Q: Which surface of the target does this antibody cover, and what are the starting sequences? The target is a HicB family antitoxin from the PVC group of bacteria, part of a type II toxin-antitoxin system.
Target sequence: MKTLFDYQVACRRDDNGSFAAYAPALTGCHAIGETPEAAQSELHHVFDMIVEEYREQGKPLPADDDLPPARSG
Starting antibody Fv, heavy then light chain: VH: EVQLVESGGSVVQPGRALRLSCAASGITLSKKPLYWVRQAPGKGLEWLGYINGRNGYTYYADSVKGRFTISRDNSKNTLYLQMNSLRIEDTAVYYCAKIPFPAVADPNSKNVWGQGTTVTVSS VL: QSVLTQPRSVSGSPGQSVTISCTGTSSDVGYLDYVSWYQQHPGKAPKFMIYDVSKRRSGVPDRFSGSKSGNTASLIISGLQAEDEADYYCSSEGPGLIRVFGGGTQLTVL

Backbone model:
């Protein structure tokens, strides 16, 4: 079973001083927090919800090397 | 068949509290994230927050953070919205909903909303 | 507090086409990845119509279509019918799996 440790995770400061944490290989797996630690903690909660939805649909989680293409603006 | 039924809406004065319920059938609340959404008269939809199905983590919109609390009772398969310090602008129809995540949606994905329960805050 | 901007109202005649726009205005919630569209008739809960920008849910007529360009998503309704008269909301997913809704557009079929 994959965990969030199986994914590359980034954490960056936003324009408003908050922090964003995300796993690029998992669409929608991103979270905001007042500190890097809070953002990463919220990311774990987001990851848990995403995993449960994949399980409900009977679909395998994407591998970390299945990175989505860069978002177009 | 998944069904969500809201209840507990009433007319209350500003500053009072009210608890809404959402009874679920066809899904197990301890496994599904559920959302509260409201719609003021003549206005659009406003997302209020959710509860994580697995660990009960809650997250709130800024407009209600600190005043509203989402919880659940797994033995009753029921979701709650505790609303404190109610204001006139909290007047709305309140919905609970299961909304599909985009990454796993397909043409048959269920988007389930209850019928709504009406809260009127009036002095 | 909507960060997705929609026109307040649009109108069209039966058989015509209308376009309802949805424009993001903030990096917090303005991304239009996985935009969804909902239809709401008076007194009813919203009905999920379009997901992932342009994909129709089962049972939705193909005269409803969606697209995105830059920071604007569009719902196009061709061959307008009387029953299309309703409110339409765009929705997007933001950080933390939050849901953001546009302010809604009232479609009148004249």
């Amino acid at each position: 079973m994959k965990t969030l440790f199986d994914y590359q995770v980034a954490c960056r400061r936003d324009d408003n001083g908050s922090f964003a944490a995300y796993a690029p290989a998992l669409t929608g797996c991103h979270a905001i927090g007042e500190t890097p630690e809070a953002a990463q903690s919220e990311l774990h909660h987001v990851f848990d919800m995403i995993v449960e939805e994949y399980r409900e649909q009977g679909k395998p989680l994407p591998a970390d090397d299945d990175l989505p293409p860069a978002r177009s603006g | 068949e998944v069904q969500l039924v809201e209840s507990g809406g009433s007319v209350v004065q500003p500053g009072r509290a009210l608890r809404l319920s959402c009874a679920a059938s066809g899904i197990t609340l301890s496994k599904k994230p559920l959302y509260w959404v409201r719609q003021a008269p003549g206005k659009g939809l406003e997302w209020l927050g959710y509860i994580n199905g697995r660990n009960g983590y809650t997250y709130y919109a800024d407009s209600v953070k600190g005043r509203f609390t989402i919880s659940r009772d797994n033995s009753k398969n029921t979701l709650y919205l505790q609303m404190n310090s109610l204001r006139i602008e909290d007047t709305a129809v309140y919905y609970c909903a299961k909304i599909p995540f985009p990454a796993v949606a397909d043409p048959n994905s269920k988007n389930v909303w209850g019928q709504g329960t009406t809260v009127t805050v009036s002095s | 507090q909507s960060v997705l901007t929609q026109p307040r109202s649009v109108s069209g005649s039966p058989g015509q086409s209308v376009t309802i726009s949805c424009t993001g205005t903030s990096s917090d919630v303005g991304y239009l990845d996985y935009v969804s569209w909902y239809q709401q008739h008076p007194g009813k809960a919203p009905k999920f119509m379009i997901y992932d920008v342009s994909k129709r849910r089962s049972g939705v007529p193909d005269r409803f279509s969606g697209s995105k360009s830059g920071n604007t998503a569009s719902l196009i309704i061709s061959g307008l019918q009387a029953e299309d008269e309703a409110d339409y909301y765009c929705s997007s997913e933001g950080p933390g799996l939050i849901r953001v809704f546009g302010g809604g557009t009232q479609l009148t079929v004249l």

A: It covers one face of a long helix, plus a neighboring strand and loop. Numbering runs sequentially along each chain; H: and L: mark the antibody's heavy and light chains, and residues without a prefix belong to the target. The helix is rich in acid (E42, D48, E52, E53, E56), with greasy V46, M49 and I50 among the charges. H:Y50, H:N52 and H:F101 meet M49, H:Y57 and H:Y59 meet E42, and H:K98 pairs with E53 and E56. The light chain covers T27 and the strand H30 to I32. All structures and outcomes here are computed by a prediction model; no assay has measured binding.

Q: Take H:N52L in CDR-H2 together with L:Y31F in CDR-L1. How does that variant fare?

A: It is inferior by the score, so the starting design remains the working design. H:N52 uses its side chain to hydrogen-bond the backbone of H45 and also rests on M49. Leucine could still touch M49 but cannot make that bond, which may be the cost. L:Y31 has no steady target contact to lose. The variant's modelled pose is too uncertain to show what replaces the old contacts.

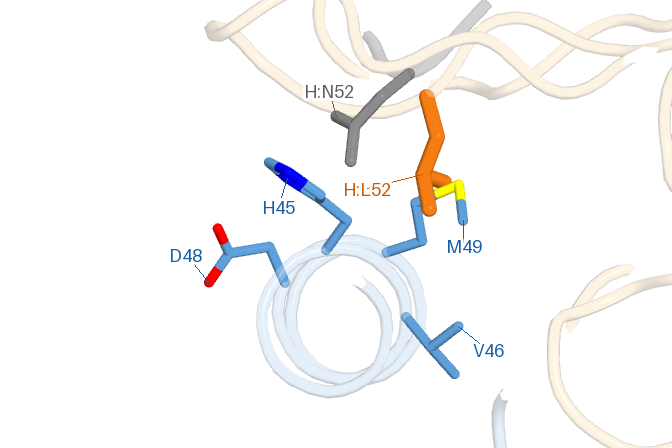
H:N52L laid onto the earlier design's pose, with the old side chain gray, the new one orange, and target residues H45, V46, D48 and M49 blue. These views use one predicted model apiece and draw its polar contacts as dashes; the text goes by what most predictions agree on, which may be fewer bonds.

Q: Next, two light-chain substitutions: L:Y34F in CDR-L1 and L:L97Y in CDR-L3?

A: The pair is computed to be unfavorable, and the working design stands. L:Y34 sits against T27, while L:L97 fills a greasy spot between V46 and M49. Phenylalanine lacks tyrosine's hydroxyl, and tyrosine is bulkier and more polar than leucine, so either change could hurt. The new pose is unreliable, and the result cannot be divided between them.

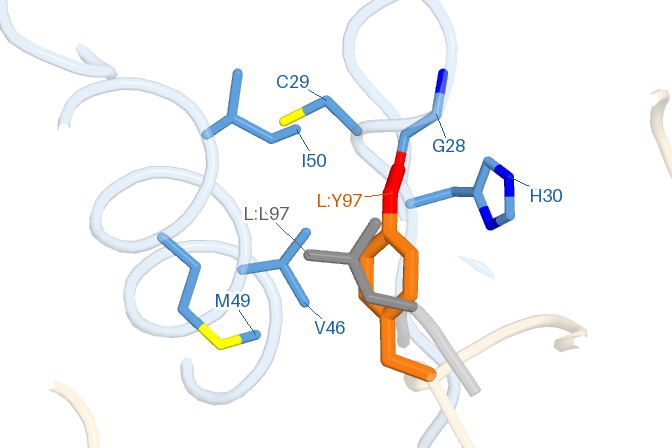
L:L97Y, with target residues G28, C29, H30, V46, M49 and I50.

Q: What about H:V104L in CDR-H3 with L:Y31L?

A: This variant is level with the working design by the score, and is not carried forward. H:V104 packs against E53, Y54 and Q57, and its backbone bonds to the target's K59. Leucine is also greasy and only a little larger, so the position plausibly accepts either. L:Y31 again has no steady contact to give up. The new contacts cannot be read with confidence.

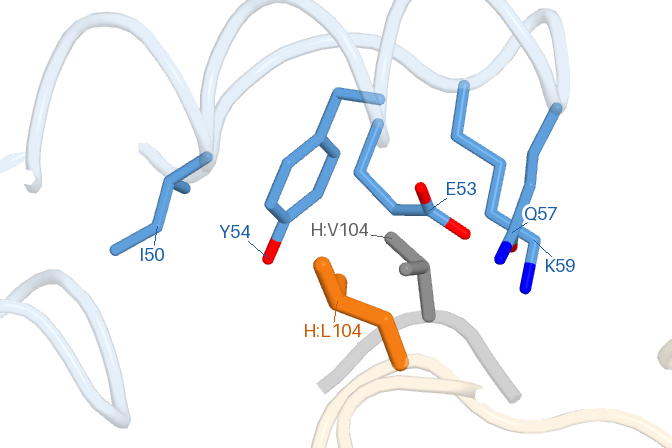
H:V104L, with target residues I50, E53, Y54, Q57 and K59.

Q: Now H:V104L comes with H:Y59K in CDR-H2. What happens?

A: This variant is superior by the score, by a large margin, and both substitutions enter the working design. H:Y59 only packs on E42; H:K59 keeps that packing and adds a salt bridge, a natural match of positive to negative charge. H:L104 still covers E53 and Y54, though the contacts with Q57 and the target's K59 go, as do the salt bridges from H:K98 to E53 and E56. Since H:V104L makes little difference beside L:Y31L, the lysine is the likelier source of the gain, though it is not tested alone.

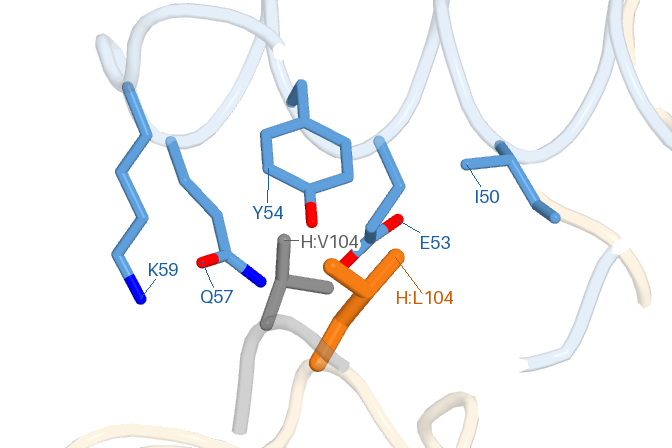
H:V104L, with target residues I50, E53, Y54, Q57 and K59.

Q: Staying in the heavy chain, how do H:Y57H in CDR-H2 and H:A103N in CDR-H3 do together?

A: They are computed to be strongly unfavorable, and neither is kept. H:Y57 hydrogen-bonds E42 and packs on E42 and H45. Histidine retains the bond and the H45 contact but not the packing on E42, and H:K59 loses its packing there too. H:N103 still touches T27, as alanine does, and H:Y50 even gains a hydrogen bond to E42. Histidine's smaller ring may cover less, but these modest shifts don't explain so large a drop.

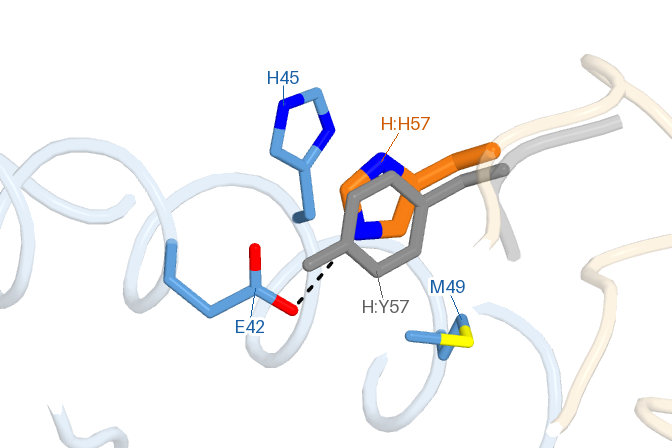
H:Y57H, with target residues E42, H45 and M49.

Q: And H:F101H in CDR-H3 with L:E93L in CDR-L3?

A: Much inferior by the score; the working design is unchanged. H:F101 lays its ring against M49 and E53, whereas L:E93 merely grazes G28. Histidine is smaller and more polar, so it is probably a poorer partner for greasy M49. That remains an inference, because the variant's pose is not dependable and the light-chain change comes along with it.

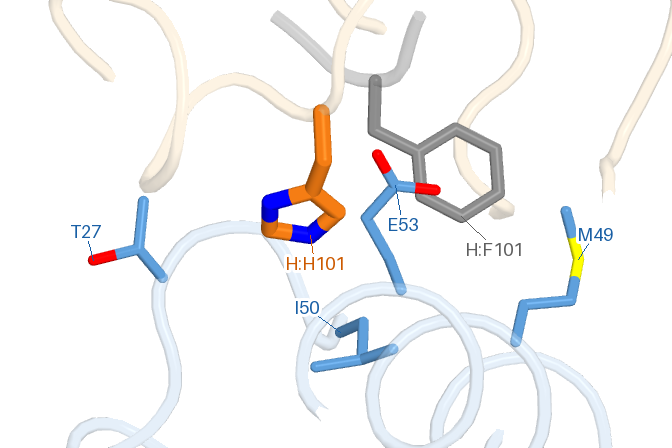
H:F101H, with target residues T27, M49, I50 and E53.

Q: What if H:K59 goes back to tyrosine, H:K59Y, alongside L:Y34F?

A: The prediction turns strongly unfavorable, so H:K59 stays. In the working design this lysine both packs on E42 and forms a salt bridge with it; tyrosine carries no charge to do the latter. That loss is a likely reason, and it agrees with the gain seen when lysine comes in. L:Y34F may add to the penalty at T27, and the new pose is too unsure to settle the shares.

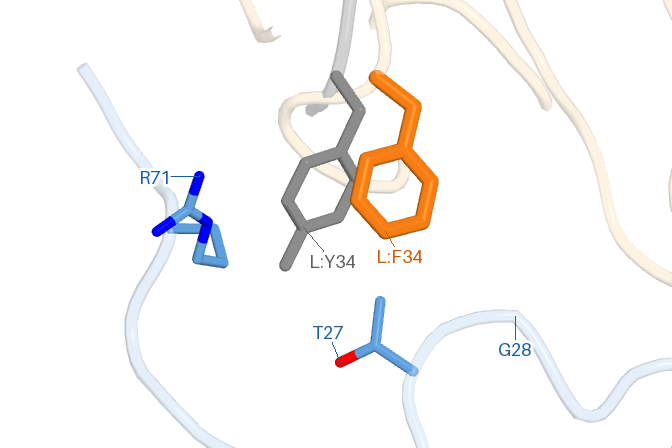
L:Y34F laid onto the earlier design's pose, with target residues T27, G28 and R71.

Q: Does H:F101H behave differently when paired with L:L97S?

A: It is still inferior by the score, and the working design holds. Here the pose is readable: H:H101 packs on G28, I50 and E53 and its backbone bonds to E53, but it leaves M49. L:S97 only grazes V46, where leucine packs on both V46 and M49. Elsewhere H:K98 regains its salt bridge with E56, H:L104 reaches I50 and L:Y34 bonds to the backbone of G28, while H:Y57 and H:K59 lose packing on E42. Less greasy cover over M49 may outweigh the new contacts.

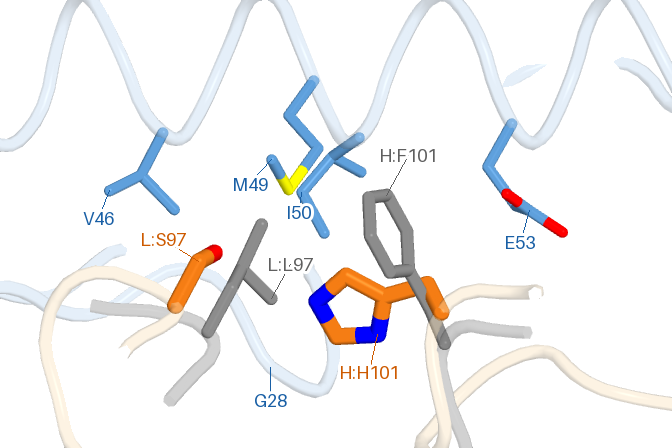
H:F101H and L:L97S, with target residues G28, V46, M49, I50 and E53.

Q: Consider H:Y50Q in CDR-H2 and L:D52N in CDR-L2.

A: This variant is computed to be far less favorable, and is set aside. Each substitution touches a real contact: H:Y50 packs its ring on M49, and L:D52 forms a salt bridge with R71. Glutamine has no ring and asparagine has no charge, so both contacts are probably weakened. Which one matters more is open, since the pair is tested together and its pose is unclear.

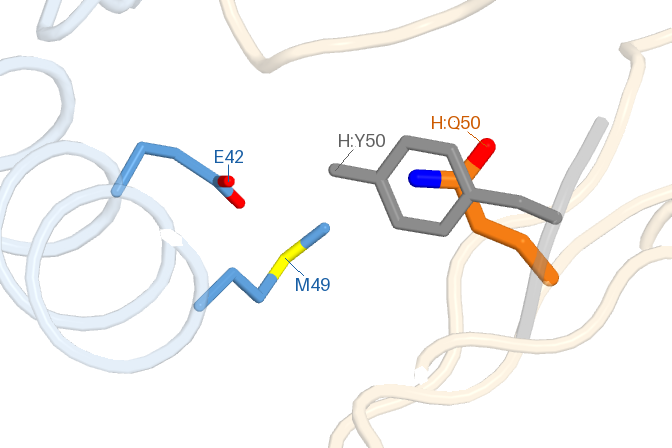
H:Y50Q, with target residues E42 and M49.

Q: How about H:Y57T with L:Y34E?

A: Again the variant is inferior by a wide margin, and the working design stays. H:Y57 bonds to E42 and covers both E42 and H45; threonine is much smaller and likely leaves part of that area bare. L:Y34E swaps a ring resting on T27 for a negative charge. The modelled contacts are not trustworthy here, so the blame cannot be apportioned.

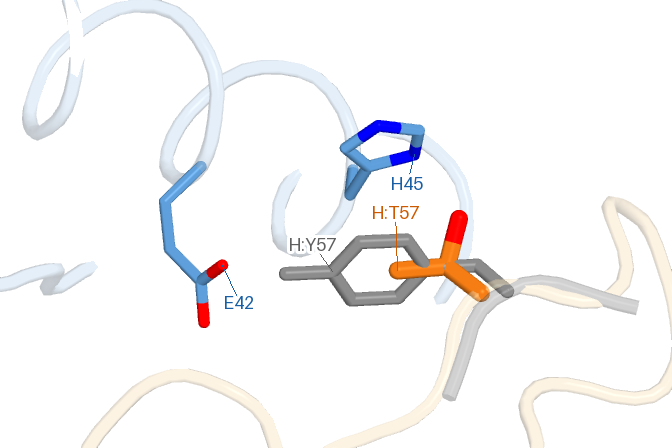
H:Y57T laid onto the earlier design's pose, with target residues E42 and H45.

Q: Suppose both greasy contacts are kept greasy: H:F101L with L:L97V?

A: The score still puts it below the working design, which is retained. H:L101 touches M49, I50 and E53, one residue more than phenylalanine does, while L:V97 keeps M49 but loses V46. H:K32 and H:K98 gain salt bridges with E52 and E56, though H:K31 now sits near the like-charged R55. The contact changes don't clearly account for the drop; both new side chains are smaller, so they may simply fill the surface less well.

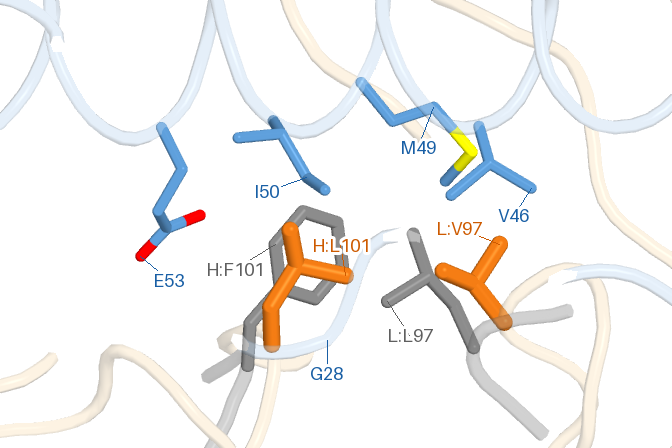
H:F101L and L:L97V, with target residues G28, V46, M49, I50 and E53.

Q: What do H:P33I in CDR-H1 and H:D106G in CDR-H3 do?

A: Together they are computed to be favorable, and both join the working design. H:P33 has no steady contact in the preceding model, but H:I33 packs on M49 and E52, which suits a greasy side chain beside methionine. H:K98 also recovers its salt bridges with E53 and E56, while H:Y57 and H:K59 lose packing on E42. Position 106 touches nothing steadily before or after, yet its share of the gain cannot be ruled out.

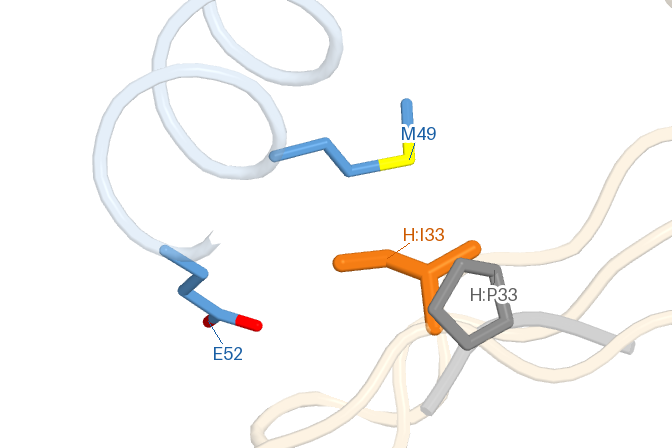
H:P33I, with target residues M49 and E52.

Q: Then H:K31G in CDR-H1 and H:P102L in CDR-H3?

A: This variant is superior by the score, and both substitutions are carried forward. The contacts offer little explanation. Position 31 only grazes E52, as lysine or as glycine, and position 102 has no steady contact either way. The one recorded gain is a hydrogen bond from the backbone of H:F101 to E53. Removing a lysine near an acidic helix might look costly, but a charge that barely engages may contribute little.

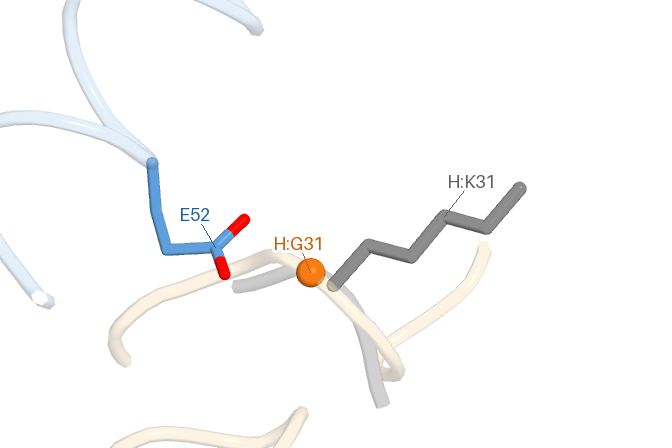
H:K31G, with target residue E52.

Q: Does H:K32T in CDR-H1, with H:A105V in CDR-H3, change anything?

A: No real difference by the score, so the working design continues without them. H:K32 packs on E56; threonine hydrogen-bonds it instead, which may offset the lost lysine. H:A105V makes no steady contact before or after. The backbone bond from H:F101 to E53 disappears, without a visible penalty overall.

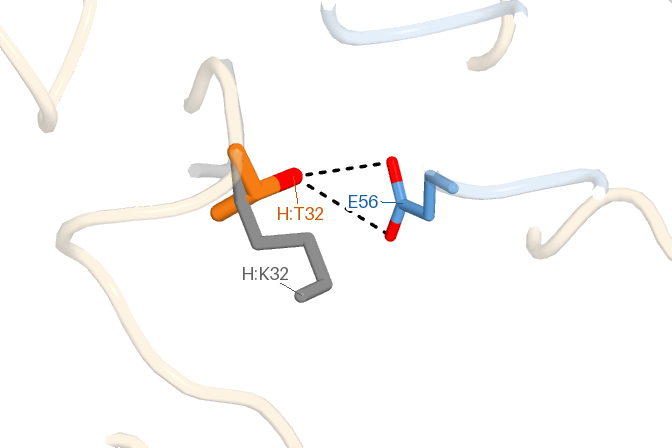
H:K32T, with target residue E56.

Q: And H:S109Y in CDR-H3 with L:Y34N?

A: That is computed to be unfavorable, and neither is adopted. H:Y109 packs on Q57, which serine only grazes, but L:N34 loses the contact with T27 that tyrosine makes. H:A103 leaves T27 as well, and E53 loses both its salt bridge with H:K98 and its backbone bond from H:F101. H:L102 gains G28 and I50, while H:R54 comes near like-charged R55. The losses at T27 and E53 probably outweigh the extra packing.

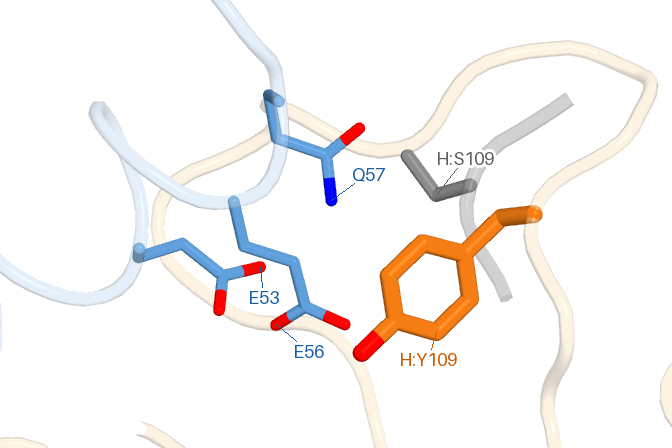
H:S109Y, with target residues E53, E56 and Q57.

Q: What of a larger ring, H:F101W, with L:L97V?

A: The variant is inferior by the score, and the working design is kept. H:W101 spreads over V46, M49, I50 and E53, and L:V97 still packs on V46 and M49. However, the backbone bond from position 101 to E53 is lost, H:Y57 leaves M49, and H:R54 approaches R55. Tryptophan's bulk may disturb its neighbors, so wider contact at one residue need not improve the whole.

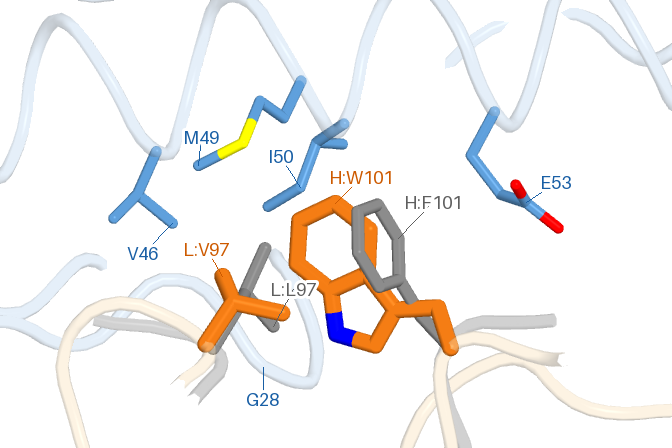
H:F101W and L:L97V, with target residues G28, V46, M49, I50 and E53.

Q: Which design is best overall, then?

A: The one carrying H:K31G, H:P33I, H:Y59K, H:P102L, H:V104L and H:D106G, with the light chain unchanged. It is far superior to the start by the score, and its interface is modelled with confidence. H:K59 pairs with E42, H:R54 with D48 and E52, and H:K98 with E53 and E56.
Best design: VH: EVQLVESGGSVVQPGRALRLSCAASGITLSGKILYWVRQAPGKGLEWLGYINGRNGYTKYADSVKGRFTISRDNSKNTLYLQMNSLRIEDTAVYYCAKIPFLALAGPNSKNVWGQGTTVTVSS VL: QSVLTQPRSVSGSPGQSVTISCTGTSSDVGYLDYVSWYQQHPGKAPKFMIYDVSKRRSGVPDRFSGSKSGNTASLIISGLQAEDEADYYCSSEGPGLIRVFGGGTQLTVL

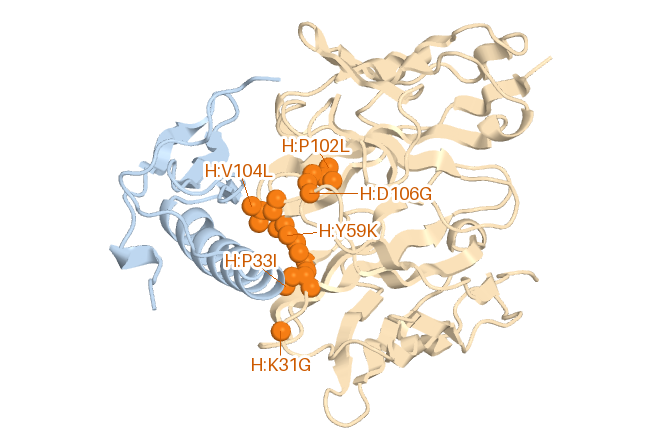
The whole final complex, target pale blue and antibody pale orange, with the side chains that differ from the start as orange spheres.

Q: What does this target want from a binder?

A: The predictions favor positive charge facing the acidic helix and snug, greasy or aromatic cover over M49. Lysine at H:59 has the strongest support: bringing it in accompanies a large gain, and removing it a large loss, each time with a different partner substitution. H:K98 also meets the acids, though no variant tests it.

Around M49, the predictions favor keeping H:Y50 and H:F101 aromatic, L:L97 as leucine and H:N52 able to hydrogen-bond H45. Isoleucine at H:33 looks helpful. Histidine, leucine and tryptophan at H:101 all come with losses, as do tyrosine, serine and valine at L:97, so size and shape seem to matter as well as greasiness. H:Y57 is best left as tyrosine beside E42 and H45, and L:Y34 beside T27. These cautions stay provisional, because every such variant changes a second residue too.

Some positions look forgiving: H:104 seems to accept valine or leucine, and H:32 lysine or threonine. The changes at H:31, H:102 and H:106 accompany gains that their own contacts don't explain. What to avoid, on these predictions, is trimming the rings that cover the helix, giving up the charge opposite E42, or assuming that more contacts mean a better design.